# Fitting a nanobody to a DUF1330 protein

The surface this nanobody covers, on a DUF1330 domain-containing protein from Stappiaceae, is largely helical, with contributions from strands and loops. It mixes leucine, isoleucine and phenylalanine side chains with charged aspartates and arginines.

Target sequence: MKKGYIVARVQIHDPEGFKTYLDIGLPSLDRFGGRSLVLGGQYTTFEGQERERHVVIEFDSYQTALDCYNSPEYQAAAEIRKRYAETDLVVVEGT

Starting nanobody: QVQLQESGGGLVQAGGSLRLSCVASGRSLAGLSSVWFRQAPGKERKFVAAIYKVGASYAESVKGRFTISRDNAKNTVHLQMNSLKPEDTAVYYCHSKDWWSGEEYWGKGTQVTVSS

Structure prediction before any mutation:
């Protein structure tokens, strides 16, 4: 069965504010069975705009990843994240 | 070395209550996501409740009956289970995660059996 993913690149402007997002919002991913495959690991940027943190969260399906992103719990966390960081975020189906 | 140890399980009649505890050693739970999962025989492990630095989340099947809490001074997470039903019968696992680094920890589980 094809998995689903939240893929994000993050530039953090306010580290203390971003820490609040991590503390309040990201644990809601546990409810949807989110599994971190990449969570701020070592990186090298070869093309495009540099971002300082890279995230890949795997879910059992594309729809599960969408449901997580659209959940009230995650949306509340996302509002906090947007105050303190720039994020390019996509929900995408795997192969 | 981080270790999580669950306790408080046992046999209880339907309608009864149990209080589970998960004590951590080797690291403070204060900065971590802590989650209770459960696994009934022959079934997949399922989310029960999670506690964050601010707030908590519950599976729909346990809302209003279970309460998760944390005692940072004792480095312990609790699950208060009220109005227990036979379908709550499972091994209950404590899980903690650092969402900054991705480090995860699991306990060995504690059995809860609810008789009708």

All structures and binding effects described here are computed, not measured. Residues are numbered sequentially along each chain, not by an antibody scheme. Each design is built from and compared with the parent sequence, the best one so far.

## Design 1: Trp100Asn

The Trp100Asn variant, altered in CDR3, is predicted to bind the target far worse. In the parent, Trp100 lies against target Ile12, Phe18, Leu22 and Arg53 and makes a backbone hydrogen bond to that arginine. With asparagine, no reliable binding arrangement emerges, probably because a small polar side chain cannot cover this mostly hydrophobic patch.

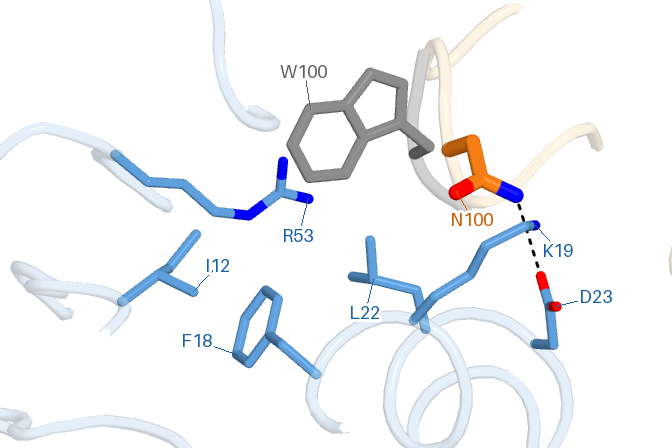
Trp100Asn, with the old side chain gray, the new one orange, and target residues including Ile12, Phe18, Leu22 and Arg53 blue. Throughout, dashed lines are the polar contacts of just the one model drawn; only those that persist from model to model count as bonds in the text.

## Design 2: Ser101Gly

Upon Ser101Gly in CDR3, the complex is predicted to form much more readily. Either residue only grazes target Leu39. Elsewhere, binder Tyr52 gains contact with target Ile24 and Gly25, binder Ser33 and Val35 lose target Asp30, and binder Lys53 approaches the similarly charged target Lys19. Glycine's flexibility may let the nanobody settle differently. This becomes the parent sequence.

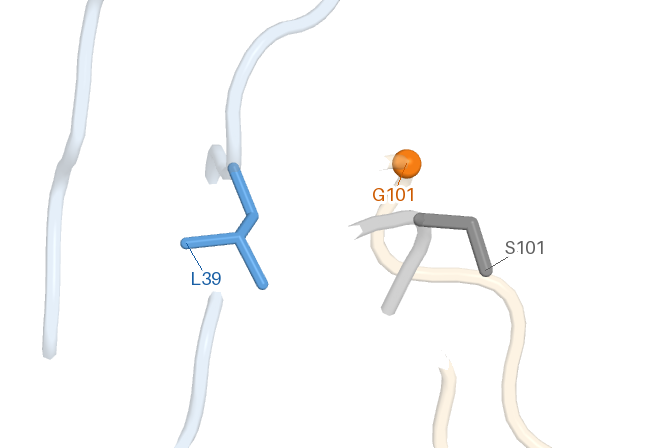
Ser101Gly beside target Leu39.

## Design 3: Ser57Asp and Trp100Phe

Owing to Ser57Asp in CDR2 and Trp100Phe in CDR3, the modelled complex weakens sharply. Asp57 trades serine's hydrogen bond to target Arg31 for a salt bridge and loses target Pro27. Phe100 keeps the backbone hydrogen bond but packs only against target Leu22, and binder Val54 loses its backbone bond to target Asp23. Reduced hydrophobic coverage is a plausible cause, though neither substitution is isolated.

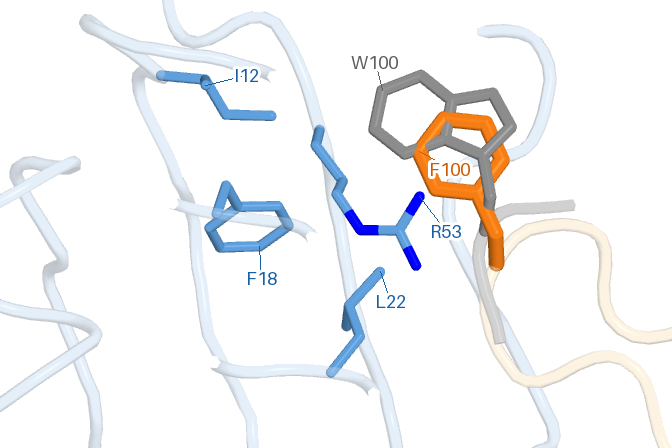
Trp100Phe with target Ile12, Phe18, Leu22 and Arg53.

## Design 4: Val54Arg

What Val54Arg in CDR2 does to predicted binding is weaken it greatly. Valine rests against target Asp23 and Ile24, bonding backbone to backbone with Asp23. The variant cannot be placed with confidence, suggesting that a long, charged side chain suits this spot poorly, despite the nearby aspartate.

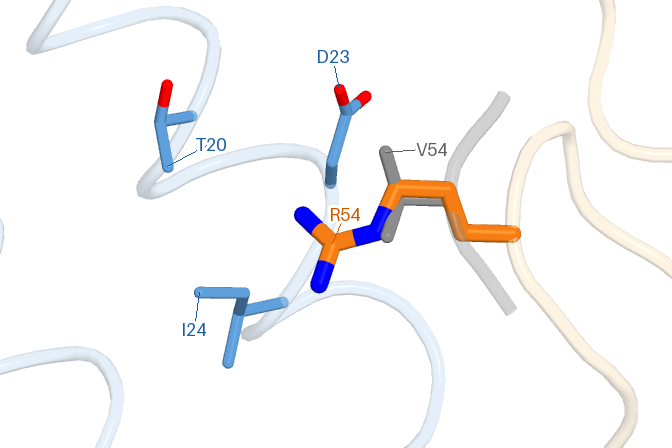
Val54Arg with target Thr20, Asp23 and Ile24.

## Design 5: Trp99Ser

The Trp99Ser variant is expected to bind much more weakly. This CDR3 tryptophan covers target Leu26 and Leu29 and makes a backbone hydrogen bond to target Arg53. Serine leaves the nanobody's placement uncertain, presumably because it offers those leucines little nonpolar surface.

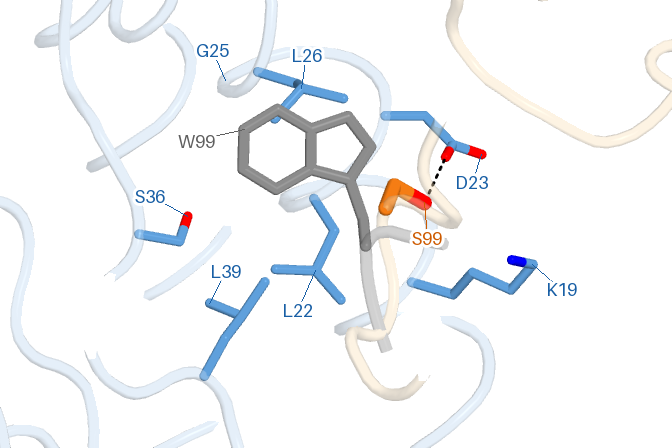
Trp99Ser amid target residues including Leu22, Gly25, Leu26 and Leu39.

## Design 6: Glu104His

Upon Glu104His in CDR3, the modelled complex forms far less readily. Both side chains merely brush target Ser36. Binder Lys97 exchanges its hydrogen bond to Ser36 for a salt bridge with target Asp30, binder Trp100 gains target Lys19, and binder Lys53 loses its backbone bond to target Asp23. The local contacts do not explain the loss, which may be indirect.

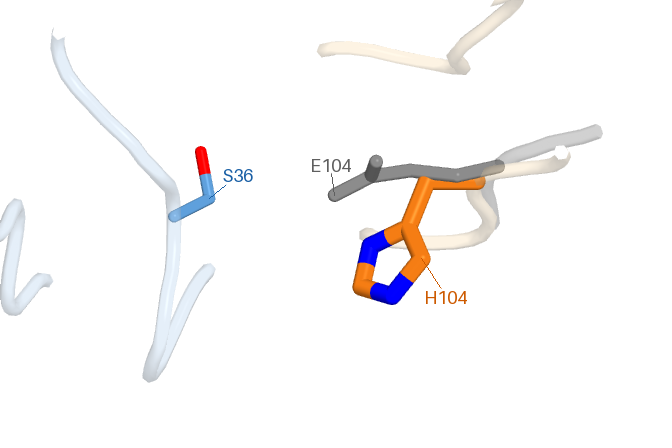
Glu104His beside target Ser36.

## Design 7: Val54Thr

Owing to Val54Thr, the complex is predicted to weaken severely. Threonine is close to valine in shape, yet the fit against target Asp23 and Ile24 gives way to an uncertain arrangement. Together with Val54Arg, this suggests that the position needs a nonpolar side chain.

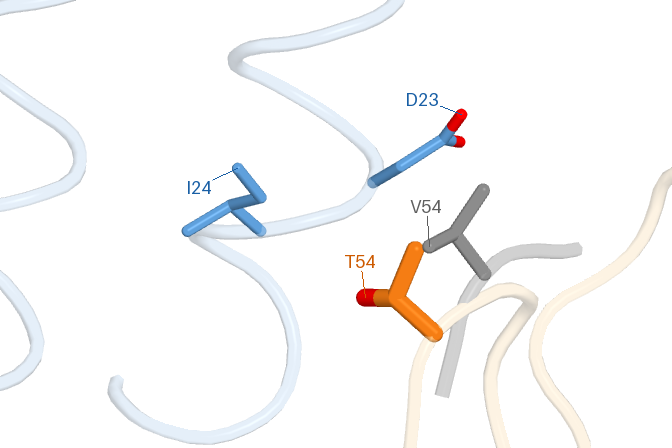
Val54Thr with target Asp23 and Ile24.

## Design 8: Gly102Phe

The computed effect of Gly102Phe in CDR3 is to weaken binding greatly. Glycine hardly meets target Leu39, yet the variant has no dependable bound position. Lost contacts cannot explain this; the loop may need glycine's flexibility or lack room for a ring.

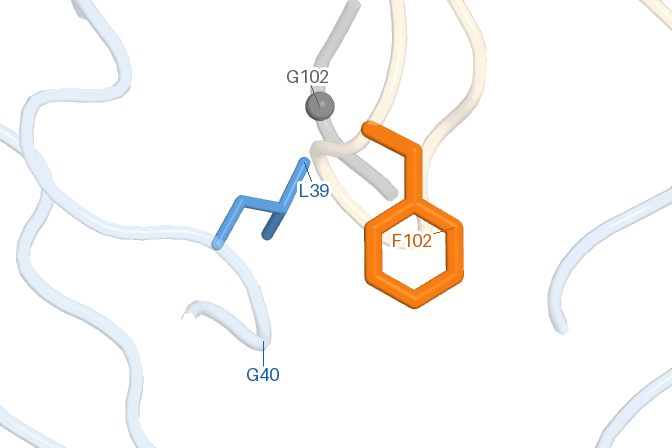
Gly102Phe laid onto the parent's pose, near target Leu39 and Gly40.

## Design 9: Trp100Phe and Gly101Arg

The variant with Trp100Phe and Gly101Arg is predicted to bind far worse. Phe100 touches target Phe18, Lys19 and Leu22 but lacks tryptophan's packing against target Ile12 and Arg53. Arg101, like glycine, only skims target Leu39, and binder Val54 loses its backbone bond to target Asp23. The smaller ring is again a suspect, although arginine may contribute.

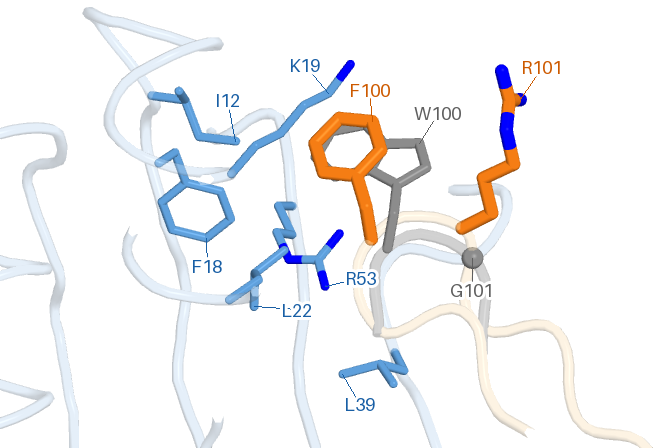
Trp100Phe and Gly101Arg with target Ile12, Phe18, Lys19, Leu22, Leu39 and Arg53.

## Design 10: Tyr52Phe and Trp99Lys

Upon Tyr52Phe in CDR2 and Trp99Lys in CDR3, the complex is expected to form much less readily, and no convincing arrangement appears. Phenylalanine lacks the hydroxyl of Tyr52, a residue that hydrogen-bonds to target Asp30, while lysine puts charge where tryptophan covers target leucines. Design 5 suggests that losing Trp99 could be enough.

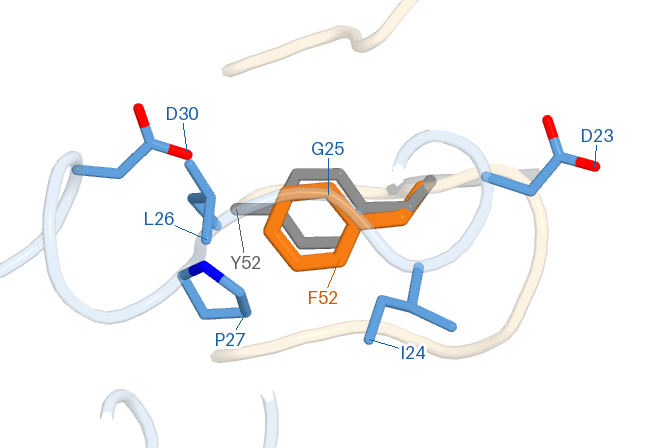
Tyr52Phe laid onto the parent's pose, near target Ile24, Gly25, Pro27 and Asp30.

## Design 11: Lys53Arg

Owing to Lys53Arg in the binder's CDR2, the computed complex weakens markedly. Lysine engages target Asp23 through packing, a salt bridge and a backbone hydrogen bond, while sitting near target Lys19. Arginine preserves the charge but yields no reliable placement, so side-chain shape probably matters.

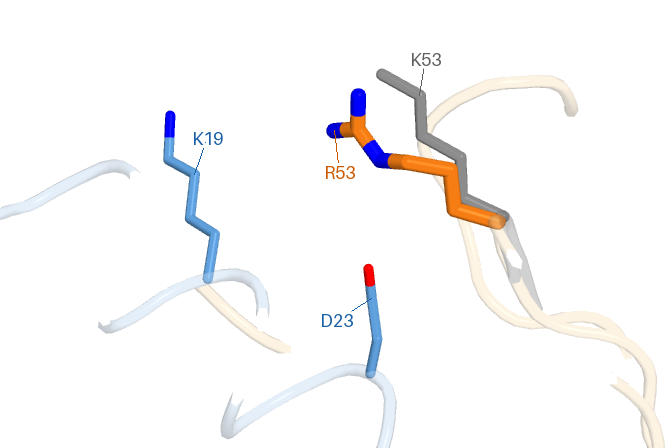
Binder Lys53Arg with target Lys19 and Asp23.

## Design 12: Lys97Arg

What Lys97Arg in CDR3 does to predicted binding is strengthen it. Arginine keeps lysine's hydrogen bond to target Ser36, adding a salt bridge with target Asp30 and a hydrogen bond to the backbone of target Gly34. Its broad guanidinium group probably suits this cluster of oxygen atoms. Binder Val35 also regains Asp30, binder Glu104 bonds to the Ser36 backbone, and binder Lys53 no longer sits close to target Lys19. The parent sequence now carries Ser101Gly and Lys97Arg.

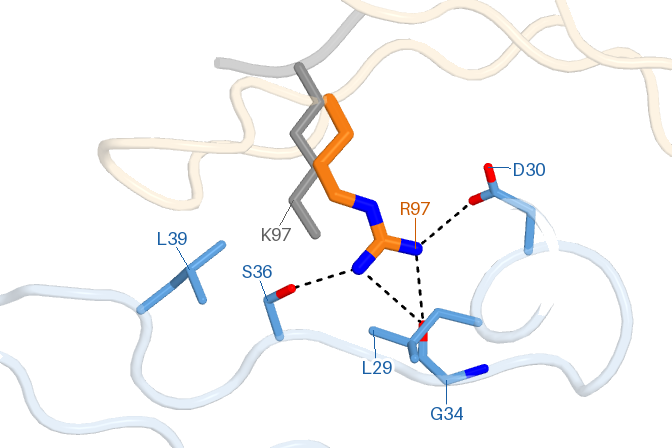
Lys97Arg with target Leu29, Asp30, Gly34, Ser36 and Leu39.

## Design 13: Tyr52Glu and Val54Arg

The variant combining Tyr52Glu and Val54Arg binds far worse in the prediction and has no well-defined bound position. Charged side chains replace residues that together cover target Ile24, Gly25 and Pro27. Val54Arg is already damaging alone, so glutamate's share is unknown.

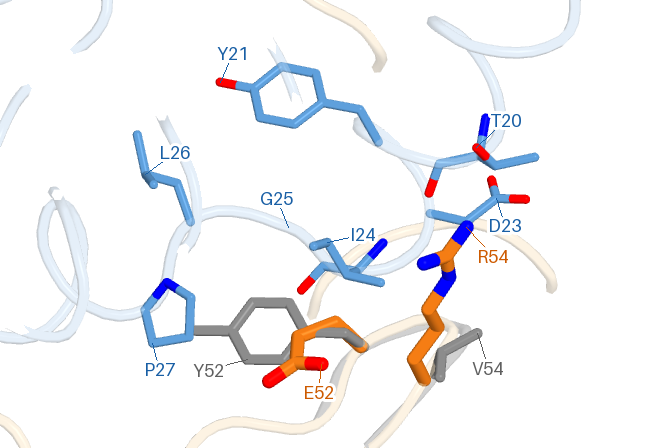
Tyr52Glu and Val54Arg laid onto the parent's pose, near target Asp23, Ile24, Gly25 and Pro27.

## Design 14: Tyr52Leu and Lys53Arg

Upon Tyr52Leu and Lys53Arg, the modelled complex forms far less readily. Leu52 touches target Asp23 and Pro27 but loses Ile24, Gly25 and the hydrogen bond to Asp30. The new arginine keeps the salt bridge with target Asp23, yet neither it nor binder Val54 bonds to that residue's backbone. Binder Trp99 shifts from target Leu22 and Gly25 to Leu39. Given design 11, arginine may account for much of the loss.

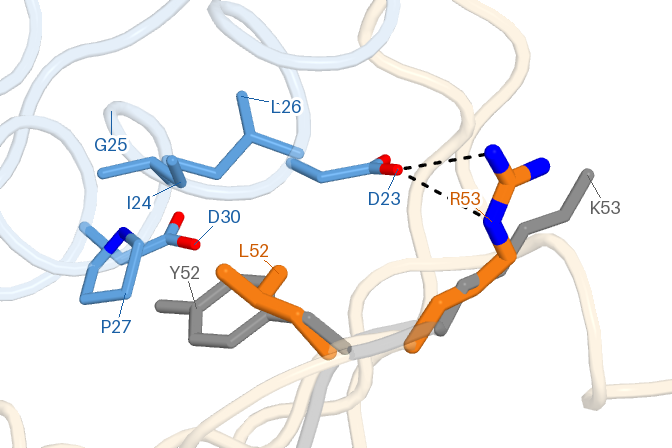
Tyr52Leu and Lys53Arg with target residues including Asp23, Ile24, Pro27 and Asp30.

## Design 15: Lys53Tyr and Arg97Tyr

Owing to Lys53Tyr and Arg97Tyr, the complex is expected to weaken greatly, and its geometry becomes uncertain. The parent's residues form salt bridges with target Asp23 and Asp30, respectively. Neutral, bulky tyrosines cannot do so, a likely cost that cannot be divided between the substitutions.

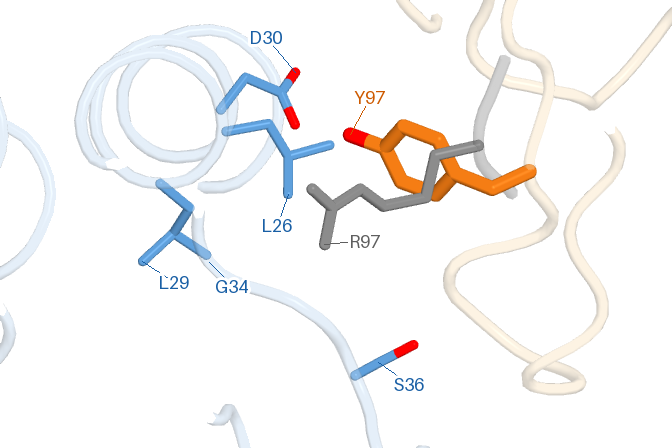
Arg97Tyr with target Leu26, Leu29, Asp30, Gly34 and Ser36.

## Design 16: Tyr58Trp

Tyr58Trp in CDR2 leaves predicted binding about as it is. Tyrosine has no consistent target contact, while tryptophan shows a backbone hydrogen bond to target Arg31. The larger ring appears to add no packing, and the substitution is not carried forward.

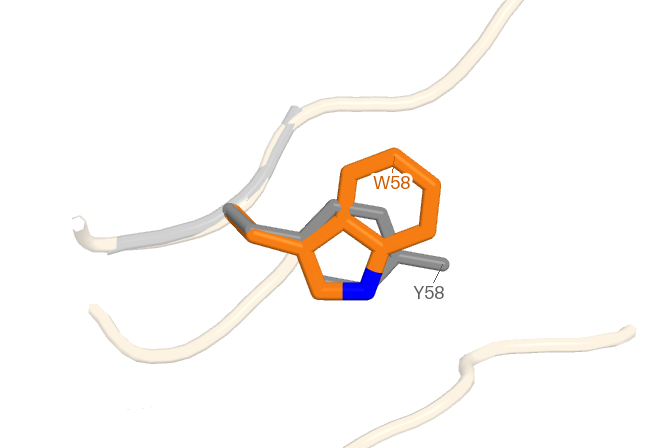
Tyr58Trp, with no target residue close enough to draw.

## Design 17: Tyr52Met and Gly101Ser

The variant with Tyr52Met and Gly101Ser is predicted to bind the target better. Met52 retains target Ile24 and Pro27 but gives up Gly25 and the hydrogen bond to Asp30. The restored Ser101 only grazes target Leu39. Binder Phe37 gains target Asp30, while binder Lys53 loses its salt bridge and binder Arg97 its hydrogen bonds to target Gly34 and Ser36. These mostly lost contacts do not explain the gain. Flexible methionine may fit the helix better, but neither substitution is isolated. Both are kept.

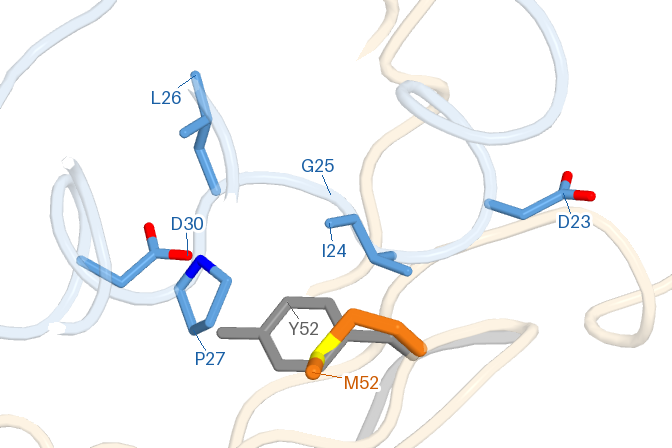
Tyr52Met with target residues including Ile24, Gly25, Pro27 and Asp30.

## The resulting nanobody

Design 17 is the best overall, with a confidently modelled interface and far better predicted binding than the start. Because position 101 returns to serine, it differs from the start only by Tyr52Met and Lys97Arg.

Final sequence: QVQLQESGGGLVQAGGSLRLSCVASGRSLAGLSSVWFRQAPGKERKFVAAIMKVGASYAESVKGRFTISRDNAKNTVHLQMNSLKPEDTAVYYCHSRDWWSGEEYWGKGTQVTVSS

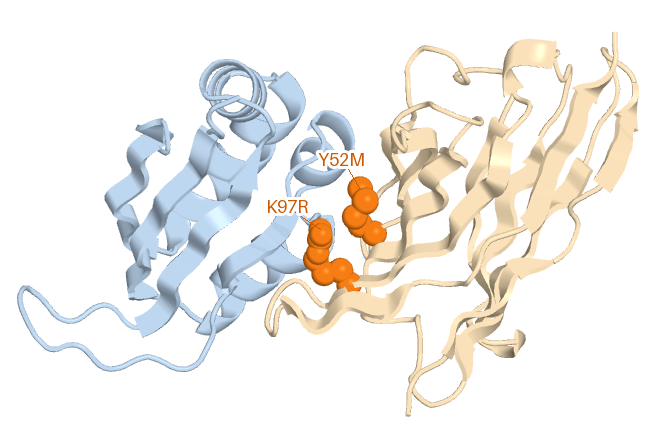
The final complex, target pale blue and binder pale orange, with binder Met52 and Arg97 as orange spheres.

## What this target wants from a binder

The predictions favor large aromatic side chains in CDR3: Trp99 over target Leu26, Leu29 and Leu39, and Trp100 against target Ile12, Phe18 and Leu22, both with backbone hydrogen bonds to target Arg53. At binder position 97 they prefer arginine, paired with target Asp30.

In CDR2 they favor Lys53 and the compact, nonpolar Val54, whose backbones bond to target Asp23. Methionine at 52, tested only alongside Ser101 and Arg97, covers target Ile24 and Pro27. Binder Ser57 and Tyr58, with framework Phe37 and Phe47, extend the interface around target Asp30 and Arg31.

The predictions argue against shrinking either tryptophan, adding polarity at binder position 54 or bulk at 102, and replacing Glu104 with histidine. Even conservative substitutions depend on their site: lysine to arginine improves computed binding at binder position 97 and greatly weakens it at 53.